Client: The target is a bacterial DUF1828 domain-containing protein: MNANIRNRLNIEIKKAYYVFTRYKSPCTFAILYHEEELHVAKLGEFVRISDHLLKVDDNHYFINFAFTEQNGAFKASQNLILYLDKHFNNRTSCIAVDTFDSTHSSTIVINRLMQILQEIKKDPYSRIEDENILNGLV

The starting nanobody, numbered sequentially, is: QVQLQESGGGLVQPGGSLRLSCAASGSISDVYYVGWYRQPPGKQREWVATIRRDGRLRYADSVKGRFAISRDNAKNTVYLQMNDLKPEDTAVYYCNARQGGRQSWGQGTQVTVSS

Predicted structure:
Amino acid sequence: MNANIRNRLNIEIKKAYYVFTRYKSPCTFAILYHEEELHVAKLGEFVRISDHLLKVDDNHYFINFAFTEQNGAFKASQNLILYLDKHFNNRTSCIAVDTFDSTHSSTIVINRLMQILQEIKKDPYSRIEDENILNGLV
Amino acid sequence: QVQLQESGGGLVQPGGSLRLSCAASGSISDVYYVGWYRQPPGKQREWVATIRRDGRLRYADSVKGRFAISRDNAKNTVYLQMNDLKPEDTAVYYCNARQGGRQSWGQGTQVTVSS
């Protein structure tokens, strides 16, 4: 991950923490994996206007589900995967969702989300999971 | 969404054994993984063990080598075999089934390890 993308991710996460601290507005962070290259303009058609997208690389997008608690983020993720499956006529997407904790650095948030994705990919029967899949890992 | 019922708790002496059962009312194959959790007196609930749909097992460090999680798909039941029990294993034990954002908790079964 290059320094420009890391800086943009840090800014997005810090902004979300400020909004939460100031207004108690919930949000949920996620990373989408998609096997084929996915352009941000196309992805934007499948998410809400309030959602913030940041391309991490050709196969990964950071998503801030603004004004959304974790249960709502799971539902939004389910809808997103449905749209992507239909659009690409395949089943190659998965999404890691992280329980919001404003005490975590952006590095911790991104590393946890990537670890969750790695665990989903081992058996992608379920394509959306949170950090509970990491129980028993160091 | 499955409904879960734990059983098999009780009073046991240190060094003893118990086998907990988690019976599901729906198909256990509709869930991605099943876990056991416990809540010791005056403490927060903590993770104990997980069995994933593909058969992978994981354990908390405090129970490794003493506890074994298993699944019987024909009986639609997940088990926790607890051996070499210690007083610190005293807790209410819960099973939890997860699939994406959907989860189910049982009502719990009390395990008390005392002289």

Consultant: Every structure and binding effect here is computed from a model of the interface, not measured.

Client: Binder Arg56 and Arg58, in CDR2, both form salt bridges with target Glu119 near Lys122, and Arg58 hydrogen-bonds to the target backbone at Ile133 and Asn135. Is binding preserved with p.Arg56Ser and p.Arg58Gly?

Consultant: No, predicted binding is reduced, and no reliable pose emerges. Serine and glycine probably lack the reach and charge to hold Glu119.

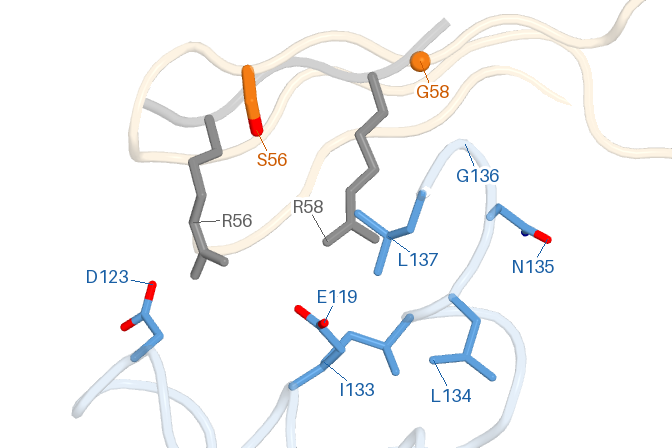
Replacements p.Arg56Ser and p.Arg58Gly near target Glu119 and Ile133, with old side chains gray, new ones orange and target residues blue. Dashes in these pictures mark polar contacts in a single prediction; the text counts only contacts that most of the models share.

Client: In CDR2, Arg53 pairs with target Asp123 and rests on Tyr125, while Arg56 pairs with Glu119. Do p.Arg53Leu and p.Arg56Tyr compromise recognition?

Consultant: Yes, severely in the prediction, which leaves the placement uncertain. Removing two positive charges from an acidic patch is a plausible cause.

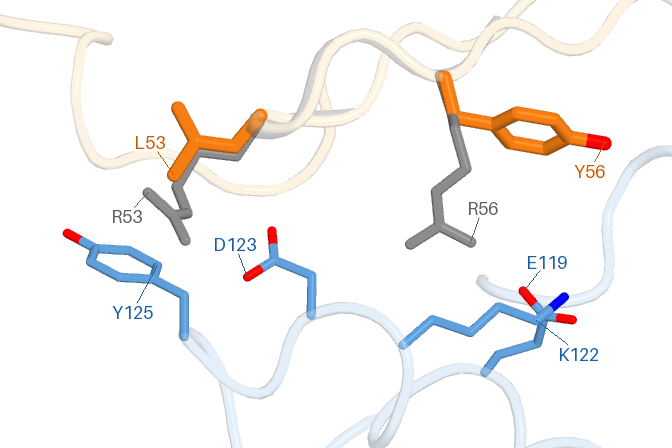
Replacements p.Arg53Leu and p.Arg56Tyr near target Glu119, Asp123 and Tyr125.

Client: CDR2's Asp54 lies against target Asp123, a like charge. Does p.Asp54Ser make a better binder?

Consultant: No, a much worse one is predicted, with no dependable pose. Serine should relieve repulsion, so the contacts don't explain this.

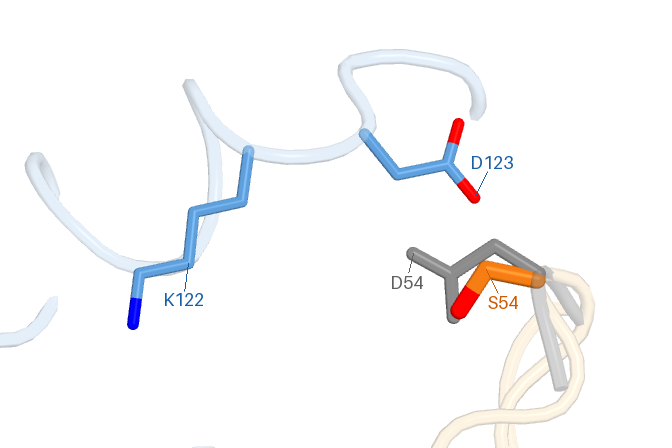
Replacement p.Asp54Ser near target Lys122 and Asp123.

Client: Gly101 in CDR3 grazes target Phe74. Does the p.Gly101Gln mutant bind more tightly or more loosely?

Consultant: Far more loosely, by the model, which cannot place it securely. The loop may need glycine's flexibility or small size.

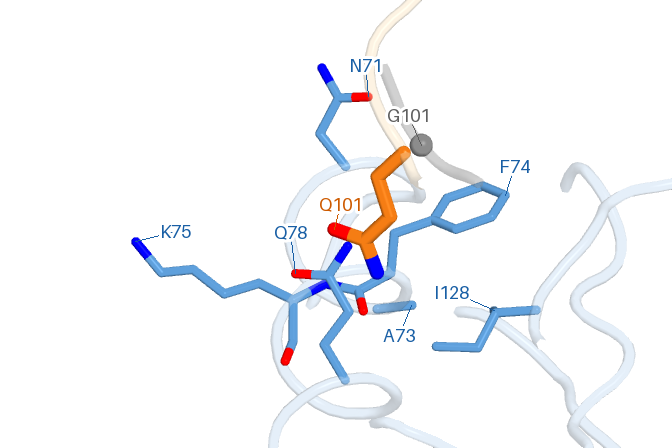
Replacement p.Gly101Gln near target Phe74 and Lys75.

Client: Also in CDR3, Gly100's backbone hydrogen-bonds to target Glu129, and Gln103 has no lasting contact. Is binding preserved with p.Gly100Ala and p.Gln103Arg?

Consultant: Preserved and improved, as predicted, so this becomes the current lead. The pose shifts. Ala100 sits against target Lys75 and Gln78, with a backbone-to-backbone hydrogen bond to Lys75. Arg103 hydrogen-bonds to target Gln70 and, through backbone, Asn71, and forms a salt bridge with Glu131.

Binder Tyr32 leaves target Asp123 and Tyr125 for Phe74 and Gln78, and binder Tyr33 gains a hydrogen bond to Asp130. Anchoring CDR3 on these helical residues probably helps, though the replacements' shares are inseparable.

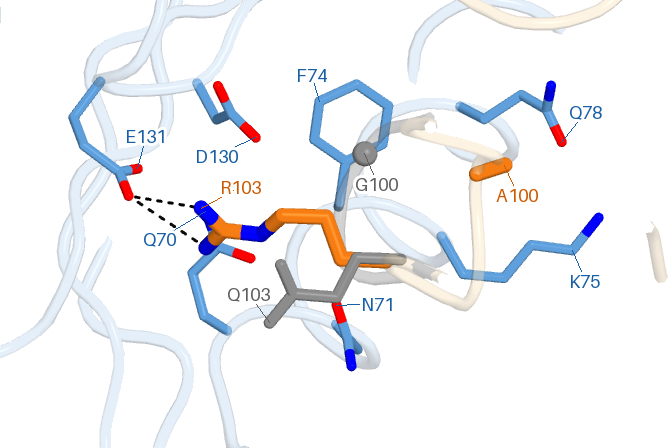
Replacements p.Gly100Ala and p.Gln103Arg near target Gln70, Lys75, Gln78 and Glu131.

Client: CDR2's Arg52 now pairs with target Glu129, hydrogen-bonds to Asn132 and touches Ile133. CDR3's Arg98 hydrogen-bonds to target Gln70 and Asn71, lies on Phe74 and pairs with Asp130. Do p.Arg52Tyr and p.Arg98Lys compromise recognition?

Consultant: Yes, predicted recognition suffers badly, and the binder docks differently. Tyr52 meets target Gln70, Asp130 and Asn132, while Lys98 pairs with target Asp101. Lysine keeps the charge but may be unable to reproduce the hydrogen bonds of arginine's flat, branched tip. Either replacement could be responsible.

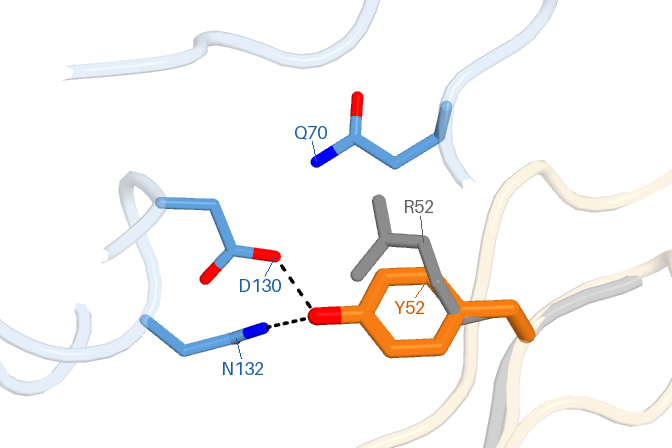
Replacement p.Arg52Tyr near target Gln70, Asp130 and Asn132.

Client: CDR1's Tyr33 hydrogen-bonds to target Asp130 and leans on Asn132, which CDR2's Thr50 hydrogen-bonds to. Do p.Tyr33Thr and p.Thr50Leu make a better binder?

Consultant: No, the model expects a far worse one and finds no convincing pose. Threonine probably falls short of Asp130, and leucine's side chain cannot hydrogen-bond.

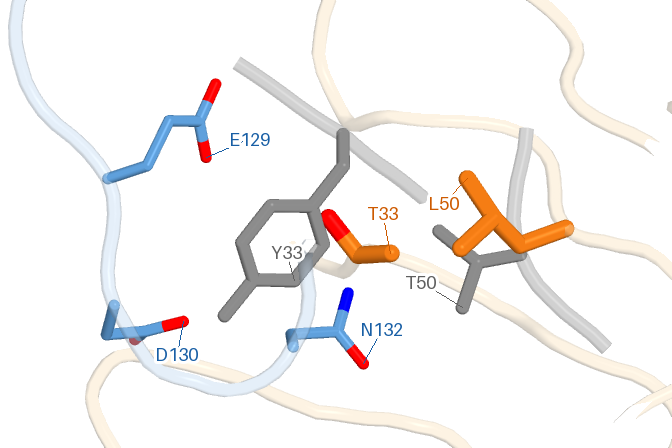
Replacements p.Tyr33Thr and p.Thr50Leu near target Asp130 and Asn132.

Client: Arg56 and Arg58 still pair with target Glu119, and Arg58 also contacts Ile133, Asn135 and Leu137. Is binding tighter or looser than the current lead's with p.Arg56Tyr and p.Arg58Ala?

Consultant: Much looser in the prediction, without a settled pose. Glu119 again loses both partners, and alanine presumably cannot reach the target backbone.

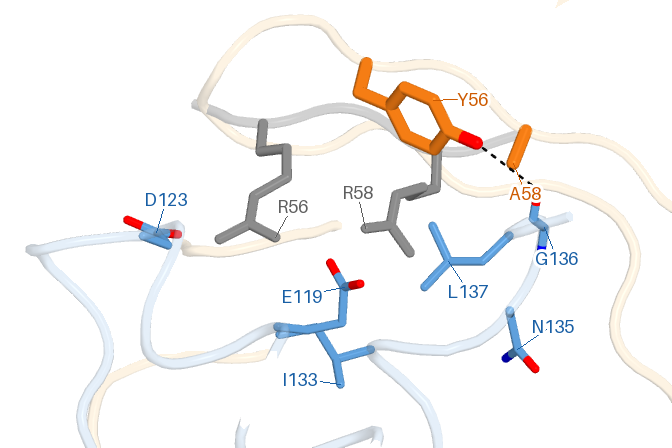
Replacements p.Arg56Tyr and p.Arg58Ala near target Glu119, Ile133 and Asn135.

Client: Is binding preserved with p.Arg52Tyr alone, where arginine holds target Glu129, Asn132 and Ile133?

Consultant: No, computed binding drops sharply. Tyr52 only skims those residues, and binder Arg58 loses target Leu137. In this setting the ring apparently sits too loosely to repay the lost salt bridge.

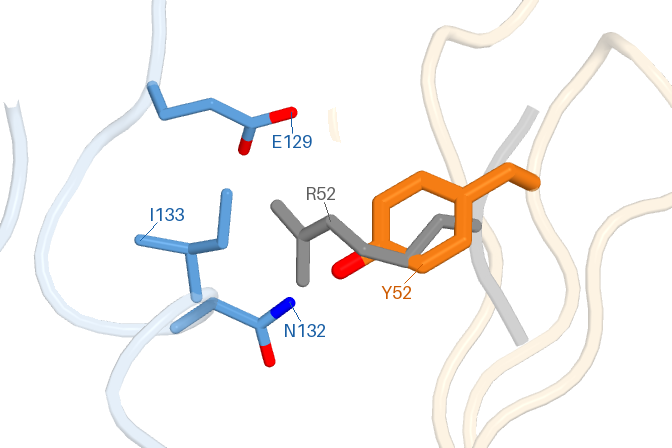
Replacement p.Arg52Tyr near target Glu129, Asn132 and Ile133.

Client: Ala100 rests on target Lys75 and Gln78, and Arg103 engages Gln70, Asn71 and Glu131. Do p.Ala100Ser and p.Arg103Asn compromise recognition?

Consultant: Yes, heavily, according to the model, and the pose becomes uncertain. Asparagine cannot form the Glu131 salt bridge, and serine may suit the close packing less well than alanine.

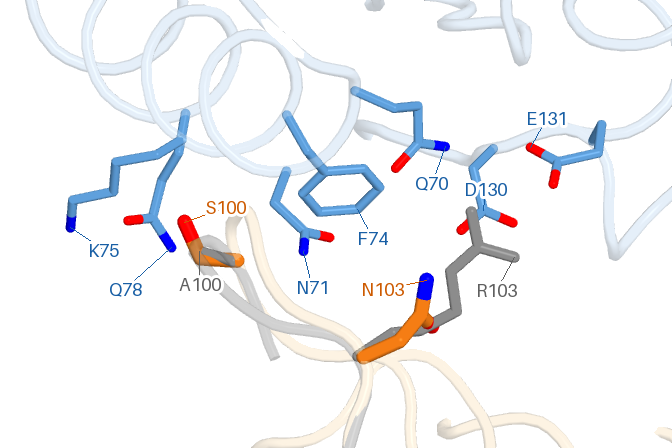
Replacements p.Ala100Ser and p.Arg103Asn near target Gln70, Lys75 and Glu131.

Client: Arg52 pairs with target Glu129, and Arg56 with Glu119. Do p.Arg52Asn and p.Arg56Tyr make a better binder?

Consultant: No, a far worse one is predicted, with no trustworthy placement. Both salt bridges are forfeited, and asparagine probably offers little packing in exchange.

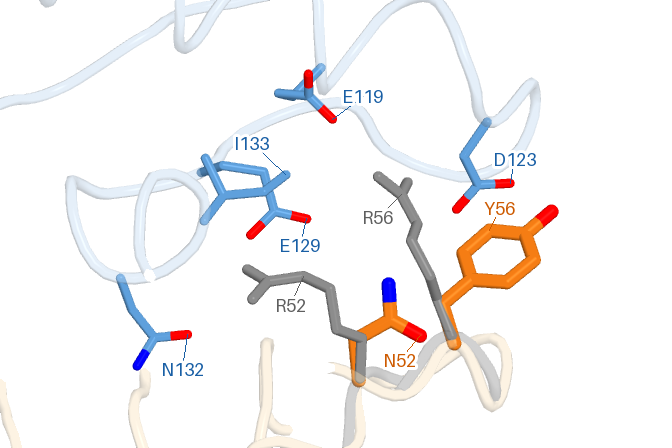
Replacements p.Arg52Asn and p.Arg56Tyr near target Glu119 and Glu129.

Client: Asp54 still lies against target Asp123. On the current lead, does p.Asp54Ser tighten or loosen binding?

Consultant: It tightens predicted binding, and this mutant becomes the current lead. Ser54 hydrogen-bonds to Asp123, and binder Arg58 gains contact with target Gly136. Trading repulsion for a hydrogen bond likely helps. The same replacement hurts the starting design, so the benefit seems to depend on the altered CDR3 and shifted pose.

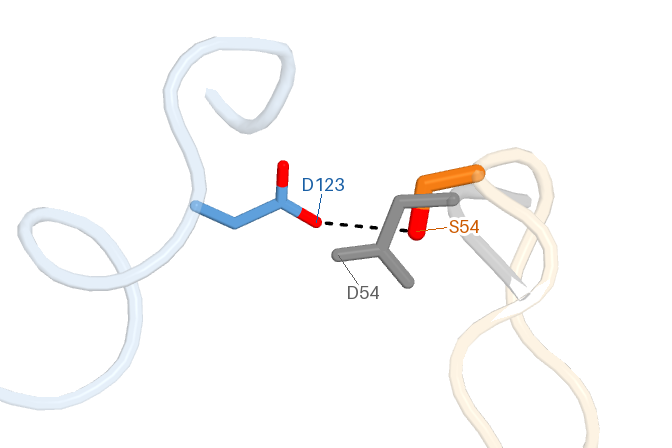
Replacement p.Asp54Ser beside target Asp123.

Client: Tyr33 contacts target Asp130 and Asn132, and Arg98 contacts Gln70, Asn71, Phe74 and Asp130. Is binding preserved with p.Tyr33Asn and p.Arg98Leu?

Consultant: No, it is predicted to fall steeply, and no firm pose is found. Asp130 probably loses two partners at once, since asparagine is short and leucine nonpolar.

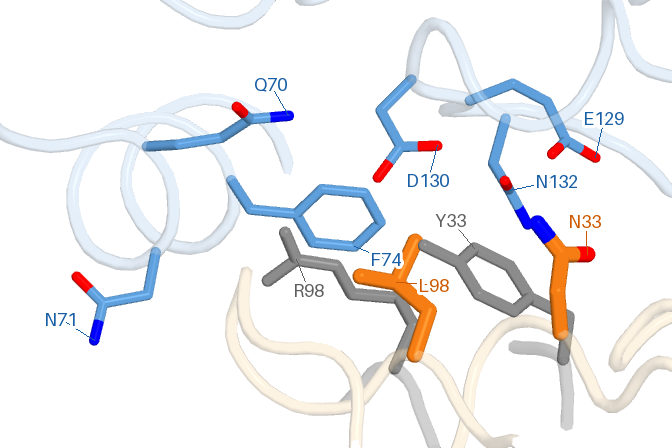
Replacements p.Tyr33Asn and p.Arg98Leu near target Gln70, Phe74 and Asp130.

Client: Arg52 retains target Glu129, Asn132 and Ile133. With Ser54 present, does p.Arg52Tyr compromise recognition?

Consultant: No, predicted recognition is about the same, and the current lead stays. Tyr52 now lies against Glu129 and Ile133 and hydrogen-bonds to Asn132. Binder Tyr32, Tyr37 and Arg53 gain target Ile128, Asn135 and Tyr125 respectively, while Arg58 loses Gly136. Ser54 may let the ring settle enough to offset the missing salt bridge.

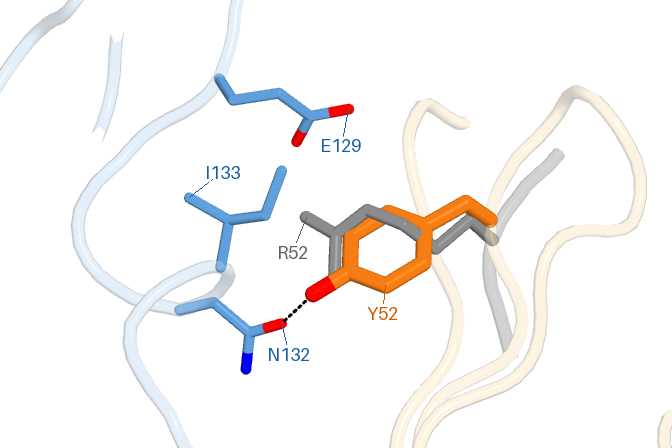
Replacement p.Arg52Tyr beside target Glu129, Asn132 and Ile133.

Client: In the current lead, Arg56 only brushes target Glu119, Lys122, Asp123 and Ile133, while Arg98 holds Gln70, Asn71, Phe74 and Asp130. Do p.Arg56Tyr and p.Arg98Tyr make a better binder?

Consultant: No, the prediction is far worse, and the pose is unresolved. Losing Arg98's network seems the likelier cause, but every mutant carrying Tyr56 also fares badly.

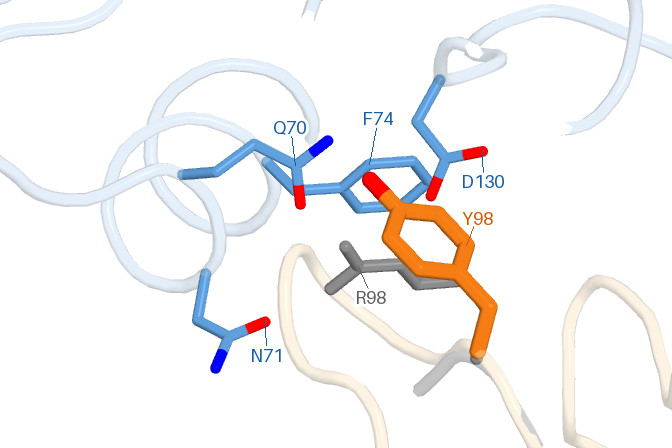
Replacement p.Arg98Tyr near target Gln70, Asn71, Phe74 and Asp130.

Client: Arg52 contacts target Glu129, Asn132 and Ile133, and CDR3's Arg102 just grazes Asn71. Is binding tighter or looser with p.Arg52Tyr and p.Arg102Ala?

Consultant: Tighter in the model, making this the current lead. Tyr52 again lies against Glu129 and Ile133 and hydrogen-bonds to Asn132, while Ala102 hardly meets Asn71. Binder Tyr32 gains target Ile128, and Tyr37 and Arg56 gain hydrogen bonds to Asn135 and the Glu119 backbone respectively. Binder Arg58 loses Glu119 and Gly136, and Arg103 loses its Asn71 bond.

Since Tyr52 alone is neutral here, Ala102 appears to tip the balance, though its own contacts don't show why.

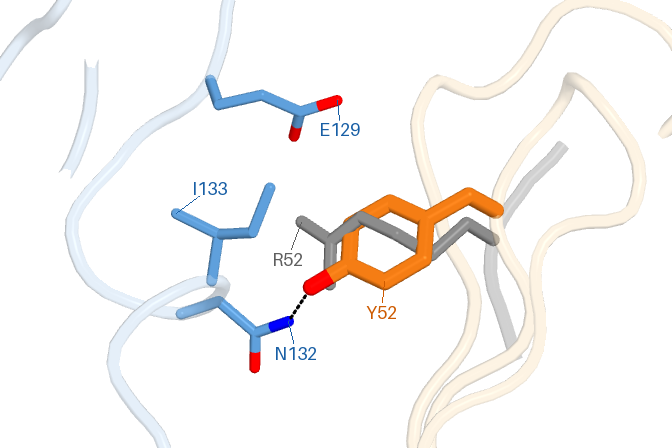
Replacements include p.Arg52Tyr, shown near target Glu129, Asn132 and Ile133.

Client: Tyr33 hydrogen-bonds to target Asp130 and leans on Asn132, and Ser54 hydrogen-bonds to Asp123. Is binding preserved with p.Tyr33Gly and p.Ser54Gly?

Consultant: No, predicted binding is greatly reduced, with no reliable pose. Glycines remove both side-chain hydrogen bonds and may loosen the loops.

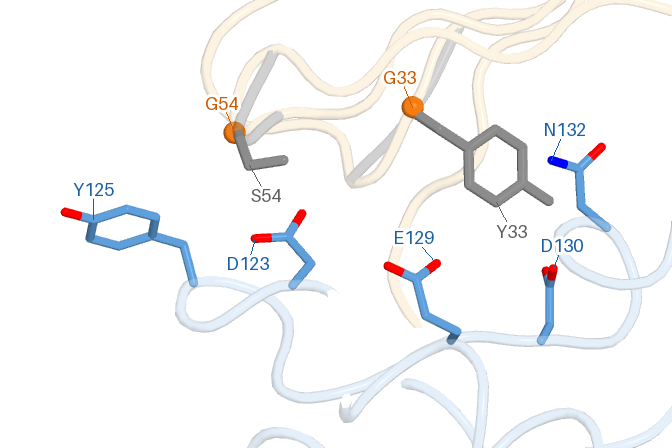
Replacements p.Tyr33Gly and p.Ser54Gly near target Asp123, Asp130 and Asn132.

Client: Which design is best overall?

Consultant: The one carrying p.Arg52Tyr, p.Asp54Ser, p.Gly100Ala, p.Arg102Ala and p.Gln103Arg. It is predicted to bind far better than the start, with a confidently modelled interface.

Its sequence is: QVQLQESGGGLVQPGGSLRLSCAASGSISDVYYVGWYRQPPGKQREWVATIYRSGRLRYADSVKGRFAISRDNAKNTVYLQMNDLKPEDTAVYYCNARQAGARSWGQGTQVTVSS

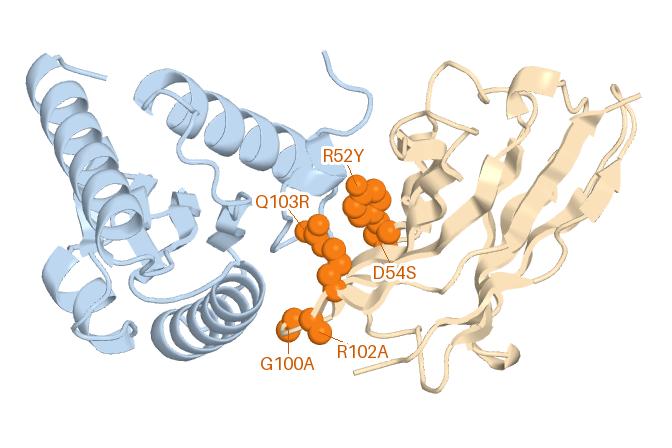
The final complex, with the target pale blue, the binder pale orange and side chains that differ from the start as orange spheres.

Client: What does this target want from a binder?

Consultant: The predictions favor positive charges and hydrogen-bond donors facing its acidic surface. Binder Arg98 and Arg103 link target Gln70 to Asp130, with Arg103 also reaching Glu131. Binder Arg56 pairs with target Glu119, and Arg58 holds the target backbone at Ile133 and Asn135. Target Asn132 takes hydrogen bonds from binder Tyr37, Thr50 and Tyr52.

Aromatic side chains supply the packing: binder Tyr32 on target Phe74 and Ile128, Tyr33 on Asp130 and Asn132, and framework Trp47 on Asn135 and Gly136. Small residues suit binder positions 100 to 102. With CDR3 anchored, serine is preferred to aspartate opposite target Asp123, and Tyr52 is tolerated only alongside Ser54.

The predictions disfavor glutamine at binder position 101, shrinking Tyr33, replacing Arg98, and removing CDR2 arginines in pairs. Most of those warnings come from double mutants, so individual blame is uncertain, and a replacement's effect can reverse as the rest of the binder changes.